# Design review: a minibinder against a Kunitz-type trypsin inhibitor

The starting design was an 89-residue helical minibinder that rested its third and fourth helices against the loops and adjoining strands of a Kunitz-type trypsin inhibitor from the NPAAA clade. None of these binders was made or assayed, so every structure and outcome here is a computed prediction.

Target sequence: MTTRMIKITSLSLMLWLFMTIPTSAQPENEEVLDLTGRPLESGRKYYIRSDVSDFGGRITLVNKNGSCPLYVGQETTDFGQGLSVILTPLENDDTVVKVNRDFKVKFSSSSSCGQSTEWKLGDRDNRSGRRLIIAGSDGNSFRILKISFGIEGVIGNYNIRFCPSDTVNCGTVGNLRENGKILLALDDRNVLRVGFERA

Starting binder: SKLIKFLEEIMKELKKAMKKAQKGNKIEAEKILKKLIKKVKKNITPGNKLILDIIRMALKEAIEEGVTLEELERALNFVEKVYEVLKKK

This is the structural model for those sequences.
Amino acid sequence: MTTRMIKITSLSLMLWLFMTIPTSAQPENEEVLDLTGRPLESGRKYYIRSDVSDFGGRITLVNKNGSCPLYVGQETTDFGQGLSVILTPLENDDTVVKVNRDFKVKFSSSSSCGQSTEWKLGDRDNRSGRRLIIAGSDGNSFRILKISFGIEGVIGNYNIRFCPSDTVNCGTVGNLRENGKILLALDDRNVLRVGFERA
Amino acid sequence: SKLIKFLEEIMKELKKAMKKAQKGNKIEAEKILKKLIKKVKKNITPGNKLILDIIRMALKEAIEEGVTLEELERALNFVEKVYEVLKKK
């Protein structure tokens, strides 16, 4: 049946790609672009926003429980101001963020819960079972993956993925709605397509 | 479509601004950009908000970077790329 032939063809193509490109640097050196097509610069302030109407607004801090820590979430409308972030590649000499390379991300200002607002994996949400993202100290590493949807190189061609070294908790950053709030969470279905807007 | 026609207008005005900047008239080129930014803002609807927000960002960046021919060309190329993608639909 066609399934066996498709499987063989996919394996062959994968091996071919490994042999022709694997160290040529295309994916490993590709710069992430902001929404106007400029390289995403280390240390510069950006808003992160969804490229899908009504899929939540700019990324911000959310008070989920009336207490600390604060959670990484989204404005509930497309007109909310959001909070800017700063991205820092782990590779010491990188001045720009690159596709599929580790970086840390923090909000550009402190919060009511402390000076450090680095993104890190938080507790599991009891209702959905998904791991939430909080702002705190000793943030986790993330990567940006390029996707093939949307207006390529212009609008929202990226996902944010958590999986620097802990394969048990790998996941793509998505969102969930809870009690009138939008929270970022690791997800496999409601993944967030993002663009980076200079602040 | 209304959006595609508006993008054509934006490209036309950007080309006009480039002509002014080419002759050293950055003040008039900037006036064109500021007028466009206001017009783009007035044309935002829920259905086109993302696209027009990005175009507004590109126009604002051209002003902030000094209204050089290089920056105007960058903004025009950006709008042309969006136009080409949407026109194919």
């Amino acid at each position: 049946m066609t399934t066996r032939m498709i499987k063989i063809t996919s394996l062959s193509l994968m091996l071919w790609l490994f042999m022709t490109i694997p160290t040529s640097a295309q994916p490993e050196n590709e710069e992430v672009l902001d929404l106007t097509g400029r390289p995403l610069e280390s240390g510069r302030k950006y808003y992160i926003r969804s490229d899908v109407s009504d899929f939540g607004g700019r990324i911000t801090l959310v008070n989920k429980n009336g207490s600390c820590p604060l959670y990484v979430g989204q404005e509930t409308t497309d007109f909310g101001q959001g909070l800017s972030v700063i991205l820092t590649p782990l590779e010491n000499d990188d001045t720009v963020v690159k596709v599929n390379r580790d970086f840390k991300v923090k909000f550009s200002s402190s919060s009511s819960c402390g000076q450090s607002t680095e993104w890190k994996l938080g507790d599991r949400d009891n209702r959905s079972g998904r791991r939430l993202i909080i702002a705190g100290s000793d943030g986790n590493s993330f990567r940006i993956l390029k996707i093939s949807f949307g207006i390529e190189g212009v609008i929202g061609n990226y996902n944010i993925r958590f999986c620097p070294s802990d394969t048990v908790n790998c996941g793509t950053v998505g969102n969930l709605r809870e009690n009138g709030k939008i929270l970022l969470a690791l997800d496999d279905r409601n993944v967030l397509r993002v663009g980076f807007e200079r602040a | 479509s209304k959006l595609i026609k508006f993008l054509e207008e934006i490209m036309k005005e950007l080309k006009k601004a480039m002509k002014k900047a080419q002759k050293g008239n950055k003040i008039e080129a900037e006036k064109i950009l500021k007028k466009l930014i206001k017009k783009v803002k007035k044309n935002i609807t829920p259905g086109n908000k993302l696209i027009l927000d990005i175009i507004r960002m590109a126009l604002k960046e051209a002003i902030e970077e000094g209204v050089t021919l290089e920056e105007l060309e960058r903004a025009l190329n950006f709008v042309e790329k969006v136009y080409e993608v949407l026109k194919k639909k």

On helix 3, the binder's D53 formed a salt bridge with target R49, while its I54 and M57 lay against target L35. Binder E61 and E71 both paired with target R38. Along helix 4, binder F78, K81 and V85 covered a hydrophobic loop carrying target I151 and V154.

## 1. R to E at position 74 and V to L at position 82

Binder R74 hydrogen-bonded to the backbone of target T36 and lay against target R38 despite their like charges. Binder V82 only grazed target I151 and V154. Introducing both mutations sharply lowered predicted affinity, so the starting design was kept.

The mutant could not be placed reliably on the target. Losing the backbone hydrogen bond may have outweighed any benefit of an acid near R38, but neither mutation was tried alone.

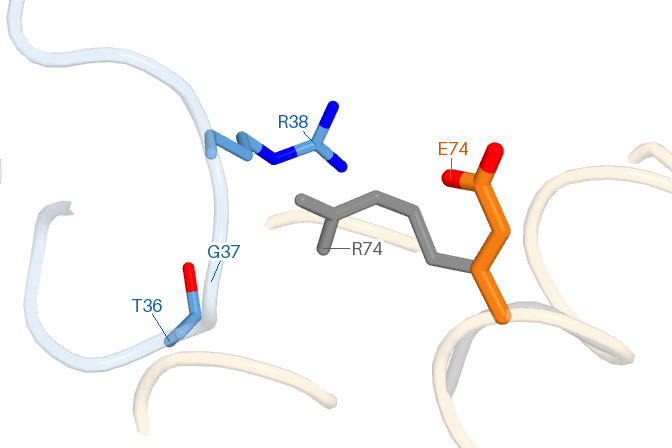
R to E at position 74, laid onto the earlier pose, with the old side chain gray, the new one orange and target T36, G37 and R38 blue. In every panel, a dashed line is a polar contact in that particular model; the discussion ignores those that don't recur across predictions.

## 2. L to K at position 50

Binder L50, on helix 3, rested against target D51. Lysine was modeled here, and it appeared to enhance binding, making this the best design so far.

The pose shifted, and K50 formed a salt bridge with target D78 and hydrogen bonds to target S50 and the backbone of S50, D51, D54 and G56. Its stem touched target V52 and I155. An amine probably suited this oxygen-rich loop better than leucine's hydrocarbon.

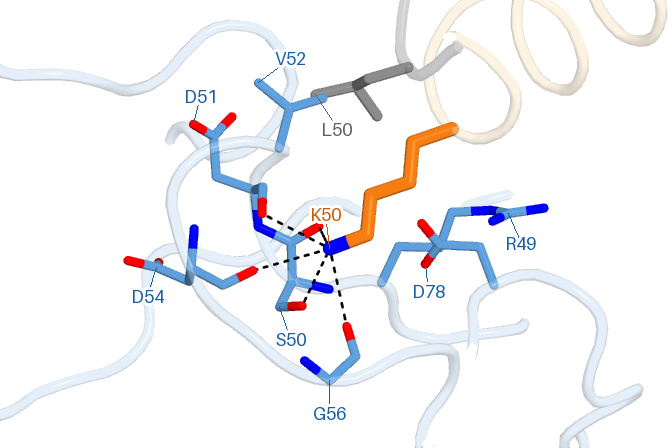
L to K at position 50, with target S50, D51, D54, G56 and D78.

## 3. E to D at position 61

Binder E61, on helix 3, hydrogen-bonded to target T36 and paired with R38. With aspartate in place, the binder was predicted to underperform the best design so far.

The salt bridge survived but the hydrogen bond did not, suggesting that glutamate's extra carbon helped it reach both partners.

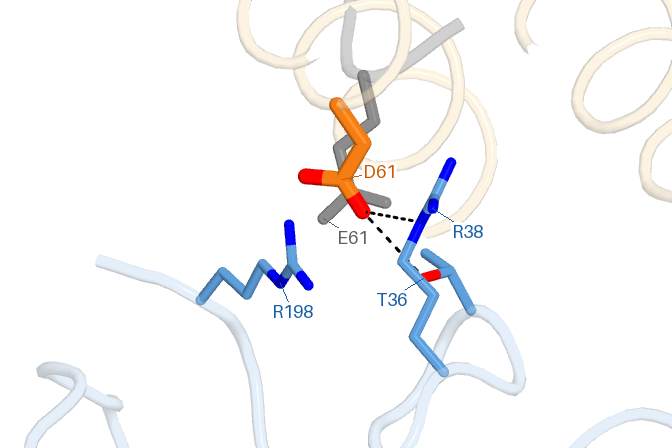
E to D at position 61, with target T36, R38 and R198.

## 4. K to R at position 50

Binder K50, which bonded to the target's loop backbone and D78, was changed to arginine. The outcome for predicted binding was a steep decline.

Arginine kept the salt bridge, but its backbone bonds now went to target S50 and V52, and its charge came close to target R49. Positive charge alone was apparently insufficient, and the broad guanidinium group may have fitted less well than a compact amine.

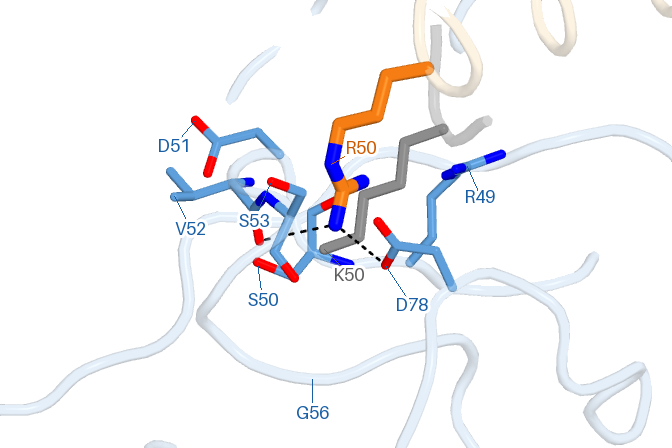
K to R at position 50, with target R49, S50, V52 and D78.

## 5. I to V at position 54

Binder I54, on helix 3, touched target L35, R49 and E197. When valine was introduced, the model showed tighter binding, and the mutation was carried forward.

V54 still met target L35 and R49 but exchanged E197 for I155, which binder K50 stopped touching. The smaller side chain may have settled more comfortably among hydrophobic neighbors.

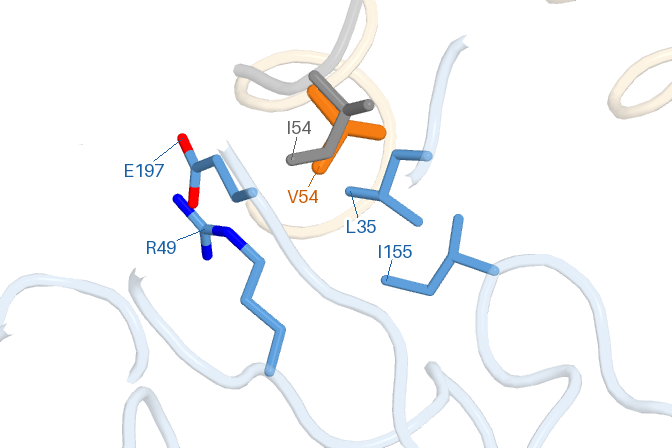
I to V at position 54, with target L35, R49, I155 and E197.

## 6. L to I at position 3 and A to F at position 58

Binder L3, on helix 1, had no lasting target contact, and A58, on helix 3, just brushed target T36. Introducing the pair raised predicted affinity, and both were kept.

F58 packed against target T36, while I3 stayed off the interface. The pose shifted, bringing binder M57 against target R49, and binder K50 gave up hydrogen bonds but gained a salt bridge with target D51. The ring plausibly filled spare room, although its contribution was not isolated.

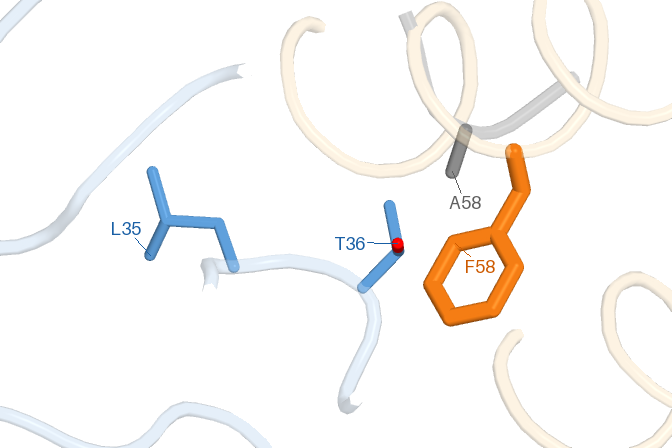
A to F at position 58, with target L35 and T36.

## 7. D to W at position 53

Binder D53 lay against target R49 in a salt bridge. The modeled change to tryptophan appeared to impair binding.

W53 touched target R49, F79 and E197 and hydrogen-bonded to E197, while binder M57 lost contact with R49. The wider packing probably failed to repay the lost charge pair.

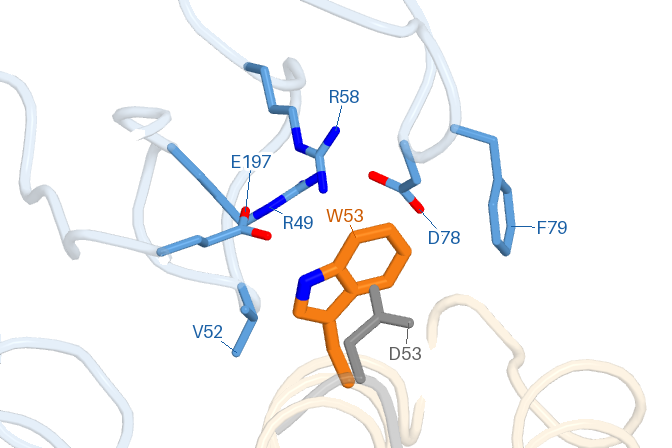
D to W at position 53, with target R49, F79 and E197.

## 8. I to T at position 44

Binder I44 sat in a loop with no persistent target contact. With threonine in place, the binder roughly matched the best design so far in predicted binding, and isoleucine was retained.

T44 did not engage the target either, which likely explains the tolerance.

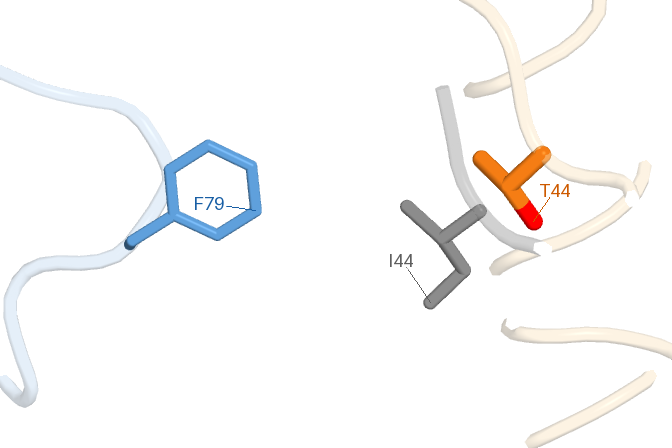
I to T at position 44, with target F79.

## 9. K to Y at position 81

Binder K81, resting on target V154 from helix 4, became tyrosine. The computed outcome was essentially no change in binding, and lysine stayed.

Y81 also rested on V154, with some contacts gained and others lost elsewhere. Its ring seemingly stood in for lysine's hydrocarbon stem.

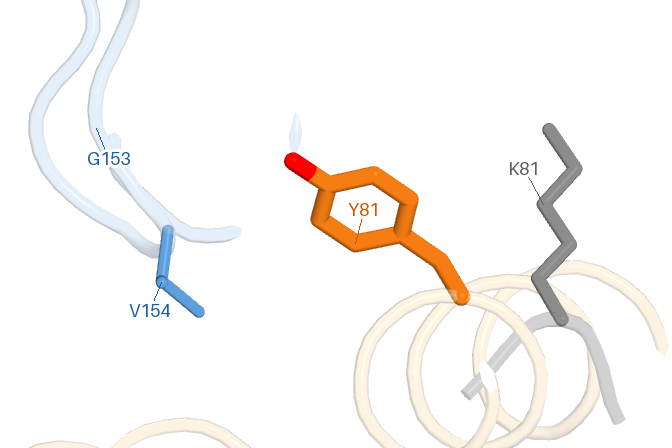
K to Y at position 81, with target G153 and V154.

## 10. M to Y at position 57

Binder M57 nestled among target L35, R49 and E197. When tyrosine was introduced, the prediction was much looser binding.

Y57 kept target L35 and E197, added T36 and R198, and hydrogen-bonded to the R198 backbone. However, it left target R49, and binder K50 lost its bridge to target D51. A rigid ring may have disturbed a fit that flexible methionine allowed.

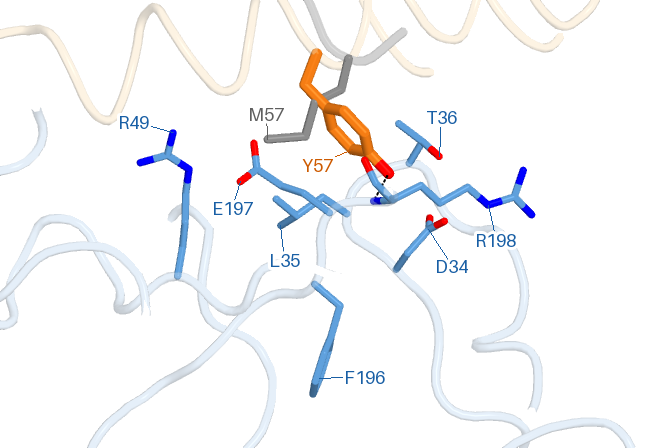
M to Y at position 57, with target L35, T36, R49, E197 and R198.

## 11. M to Y at position 57 and F to M at position 78

Binder M57 contacted target L35, R49 and E197, while binder F78 covered target V154 and I155. Introducing these mutations greatly lowered predicted affinity.

Y57 again bonded to the backbone of target R198, and M78 made no lasting contact. Tyrosine alone had already been very costly, so the effect of losing the phenylalanine remained unclear.

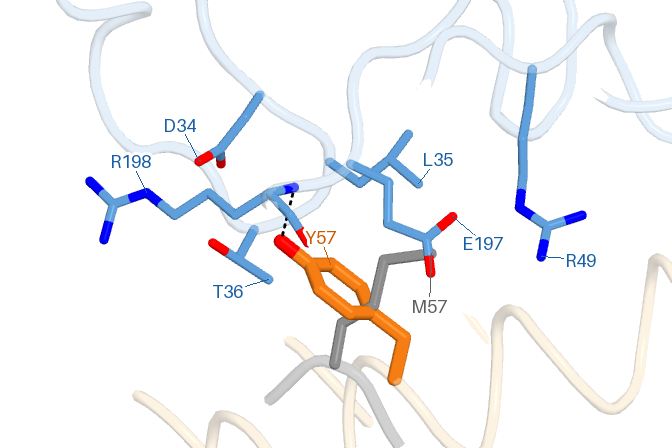
M to Y at position 57, with target L35, T36, E197 and R198.

## 12. D to Y at position 53 and V to M at position 82

Binder D53 paired with target R49, and binder V82 scarcely reached target V154. Modeled together, the mutations appeared to impair binding.

Y53 spread over target R49, V52, F79 and E197, hydrogen-bonding to the last, and M82 packed against target V154. As with tryptophan, the missing salt bridge was a likely cause, though M82 may have contributed.

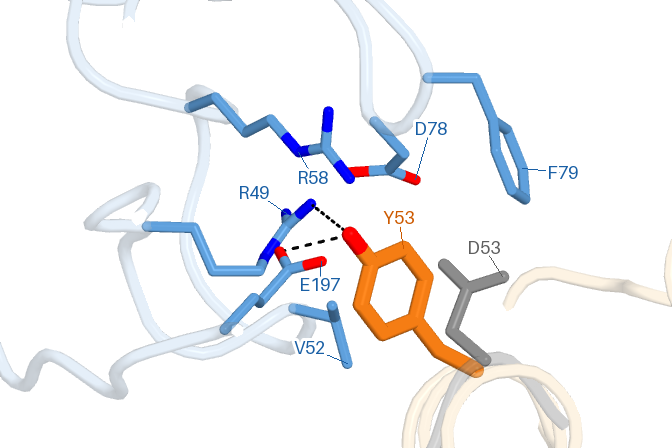
D to Y at position 53, with target R49, V52, F79 and E197.

## 13. K to P at position 49 and M to E at position 57

Binder K49 lay against target D78 and F79, near the like charge of target R49. Binder M57 touched target L35, R49 and E197. With both mutations in place, predicted binding fell far below that of the best design so far.

The pose shifted, P49 made no stable contact, and E57 lost methionine's packing while sitting near the acidic target E197. Charge repulsion, proline's constraint on helix 3, or both could have been responsible.

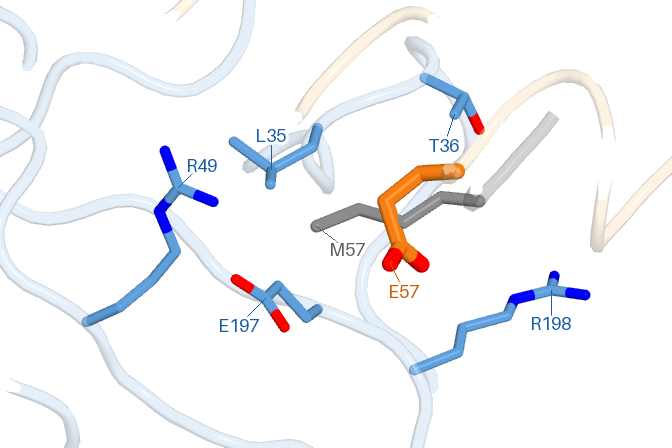
M to E at position 57, with target L35, R49 and E197.

## 14. K to L at position 50 and E to D at position 61

Binder K50 paired with target D51 and touched I155, while binder E61 engaged target T36 and R38. Both were changed, and the outcome for predicted binding was a decline.

L50 touched the same residues without a salt bridge. D61 kept its bridge and, this time, the hydrogen bond, but no longer packed against T36. Lost charge and shorter reach probably both mattered, as each residue had fared worse in a single comparison.

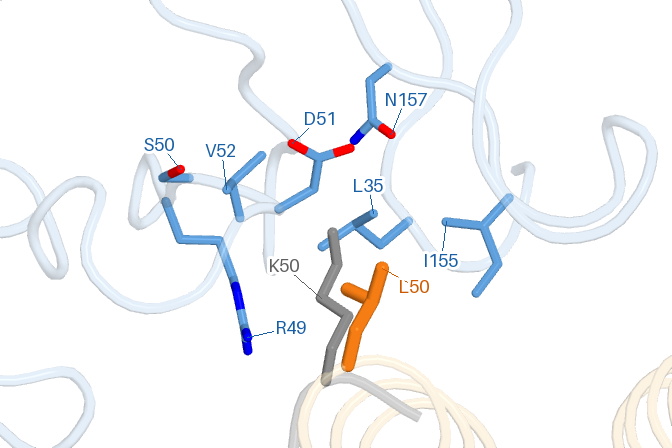
K to L at position 50, with target D51, V52 and I155.

## 15. K to L at position 50 and E to R at position 71

Binder K50 bridged to target D51, and binder E71, on helix 4, to target R38. When leucine and arginine were introduced, the model showed looser binding.

L50 still touched target D51 and I155, but R71 found no steady partner. Binder E65 picked up target R38, apparently without making up for the lost bridges. The cost could not be divided between the mutations.

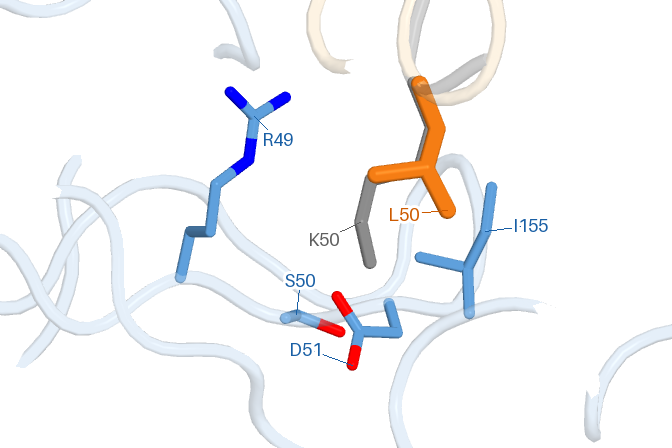
K to L at position 50, with the old binder laid onto the new pose beside target R49, S50, D51 and I155.

## 16. M to E at position 57 and F to K at position 58

Binder M57 and F58 together covered target L35, T36, R49 and E197. Introducing two charged residues lowered predicted affinity severely.

No dependable pose emerged, leaving the new contacts unknown. Burying charges where hydrophobic side chains had packed was probably unfavorable.

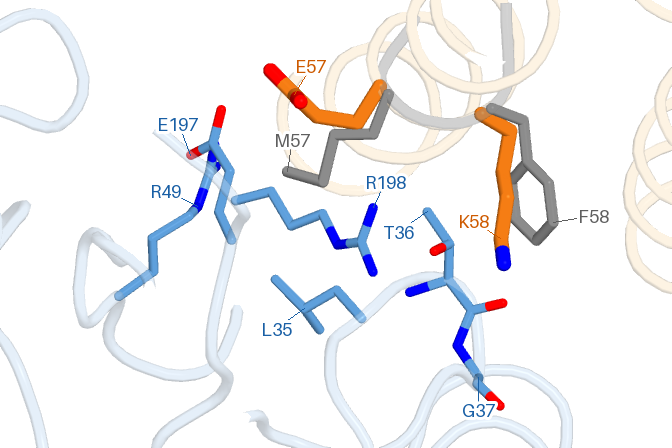
M to E at position 57 and F to K at position 58, laid onto the earlier pose, with target L35, T36, R49 and E197.

## 17. D to S at position 53 and F to E at position 58

Binder D53 paired with target R49, and binder F58 leaned on target T36. This double mutation, once modeled, appeared to impair binding greatly.

The binder's placement was again uncertain. Removing a salt bridge and an aromatic contact together may have left helix 3 poorly anchored.

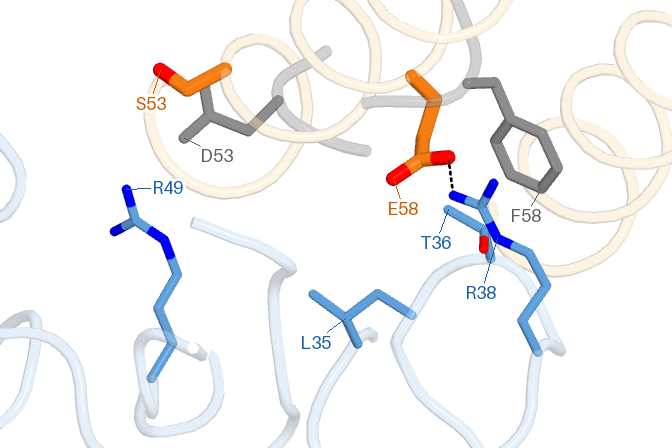
D to S at position 53 and F to E at position 58, with target L35, T36, R38 and R49.

## 18. K to F at position 81

Binder K81 lay against target V154. With phenylalanine in place, the binder was predicted to underperform the best design so far by a wide margin.

F81 only skimmed V154. Lysine and tyrosine both have polar tips, which may suit this position, but the contacts did not explain so large a drop.

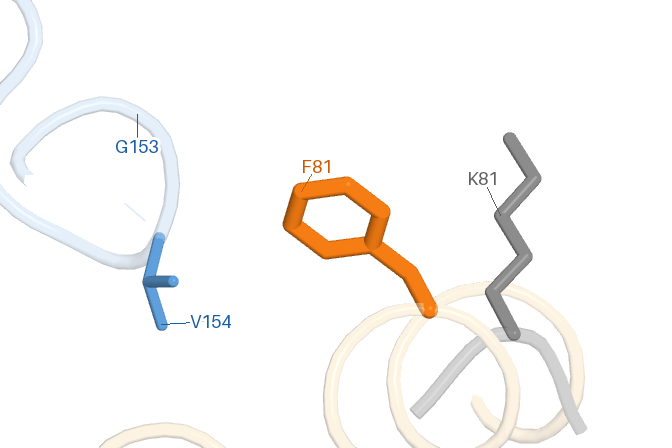
K to F at position 81, with target G153 and V154.

## The overall best and what the target wants

Mutant 6 was the best design, with far better predicted binding than the start and a confidently modeled interface. It carried L to I at position 3, L to K at position 50, I to V at position 54 and A to F at position 58.

Final binder: SKIIKFLEEIMKELKKAMKKAQKGNKIEAEKILKKLIKKVKKNITPGNKKILDVIRMFLKEAIEEGVTLEELERALNFVEKVYEVLKKK

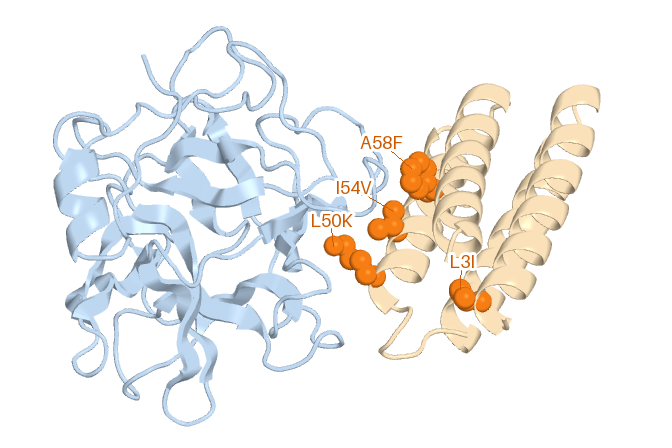
The whole final complex, with the target pale blue, the binder pale orange and side chains that differ from the start as orange spheres.

The predictions favored an interface built around the binder's helix 3. Position 50 did best with lysine, rather than leucine or arginine, at the loop around target D51. Acids faced the target's arginines, with binder D53 at target R49 and binder E61, preferred over aspartate, at target R38 and T36. Between them, the favored side chains were hydrophobic: a small valine at 54, a flexible methionine at 57 and, on evidence from paired mutations only, phenylalanine at 58.

On helix 4, the predictions supported keeping binder E71 and R74 beside target R38 and binder F78 on target V154 and I155, although none was changed alone. Position 81 accepted lysine or tyrosine but not phenylalanine.

The models disfavored tyrosine at 57, every mutant that removed the acid at 53, and every mutant with a charge at 57 or 58. Large aromatics at 53 and 57 touched more of the target yet were predicted to bind less well, which suggests preserving charge pairs and fit before adding bulk.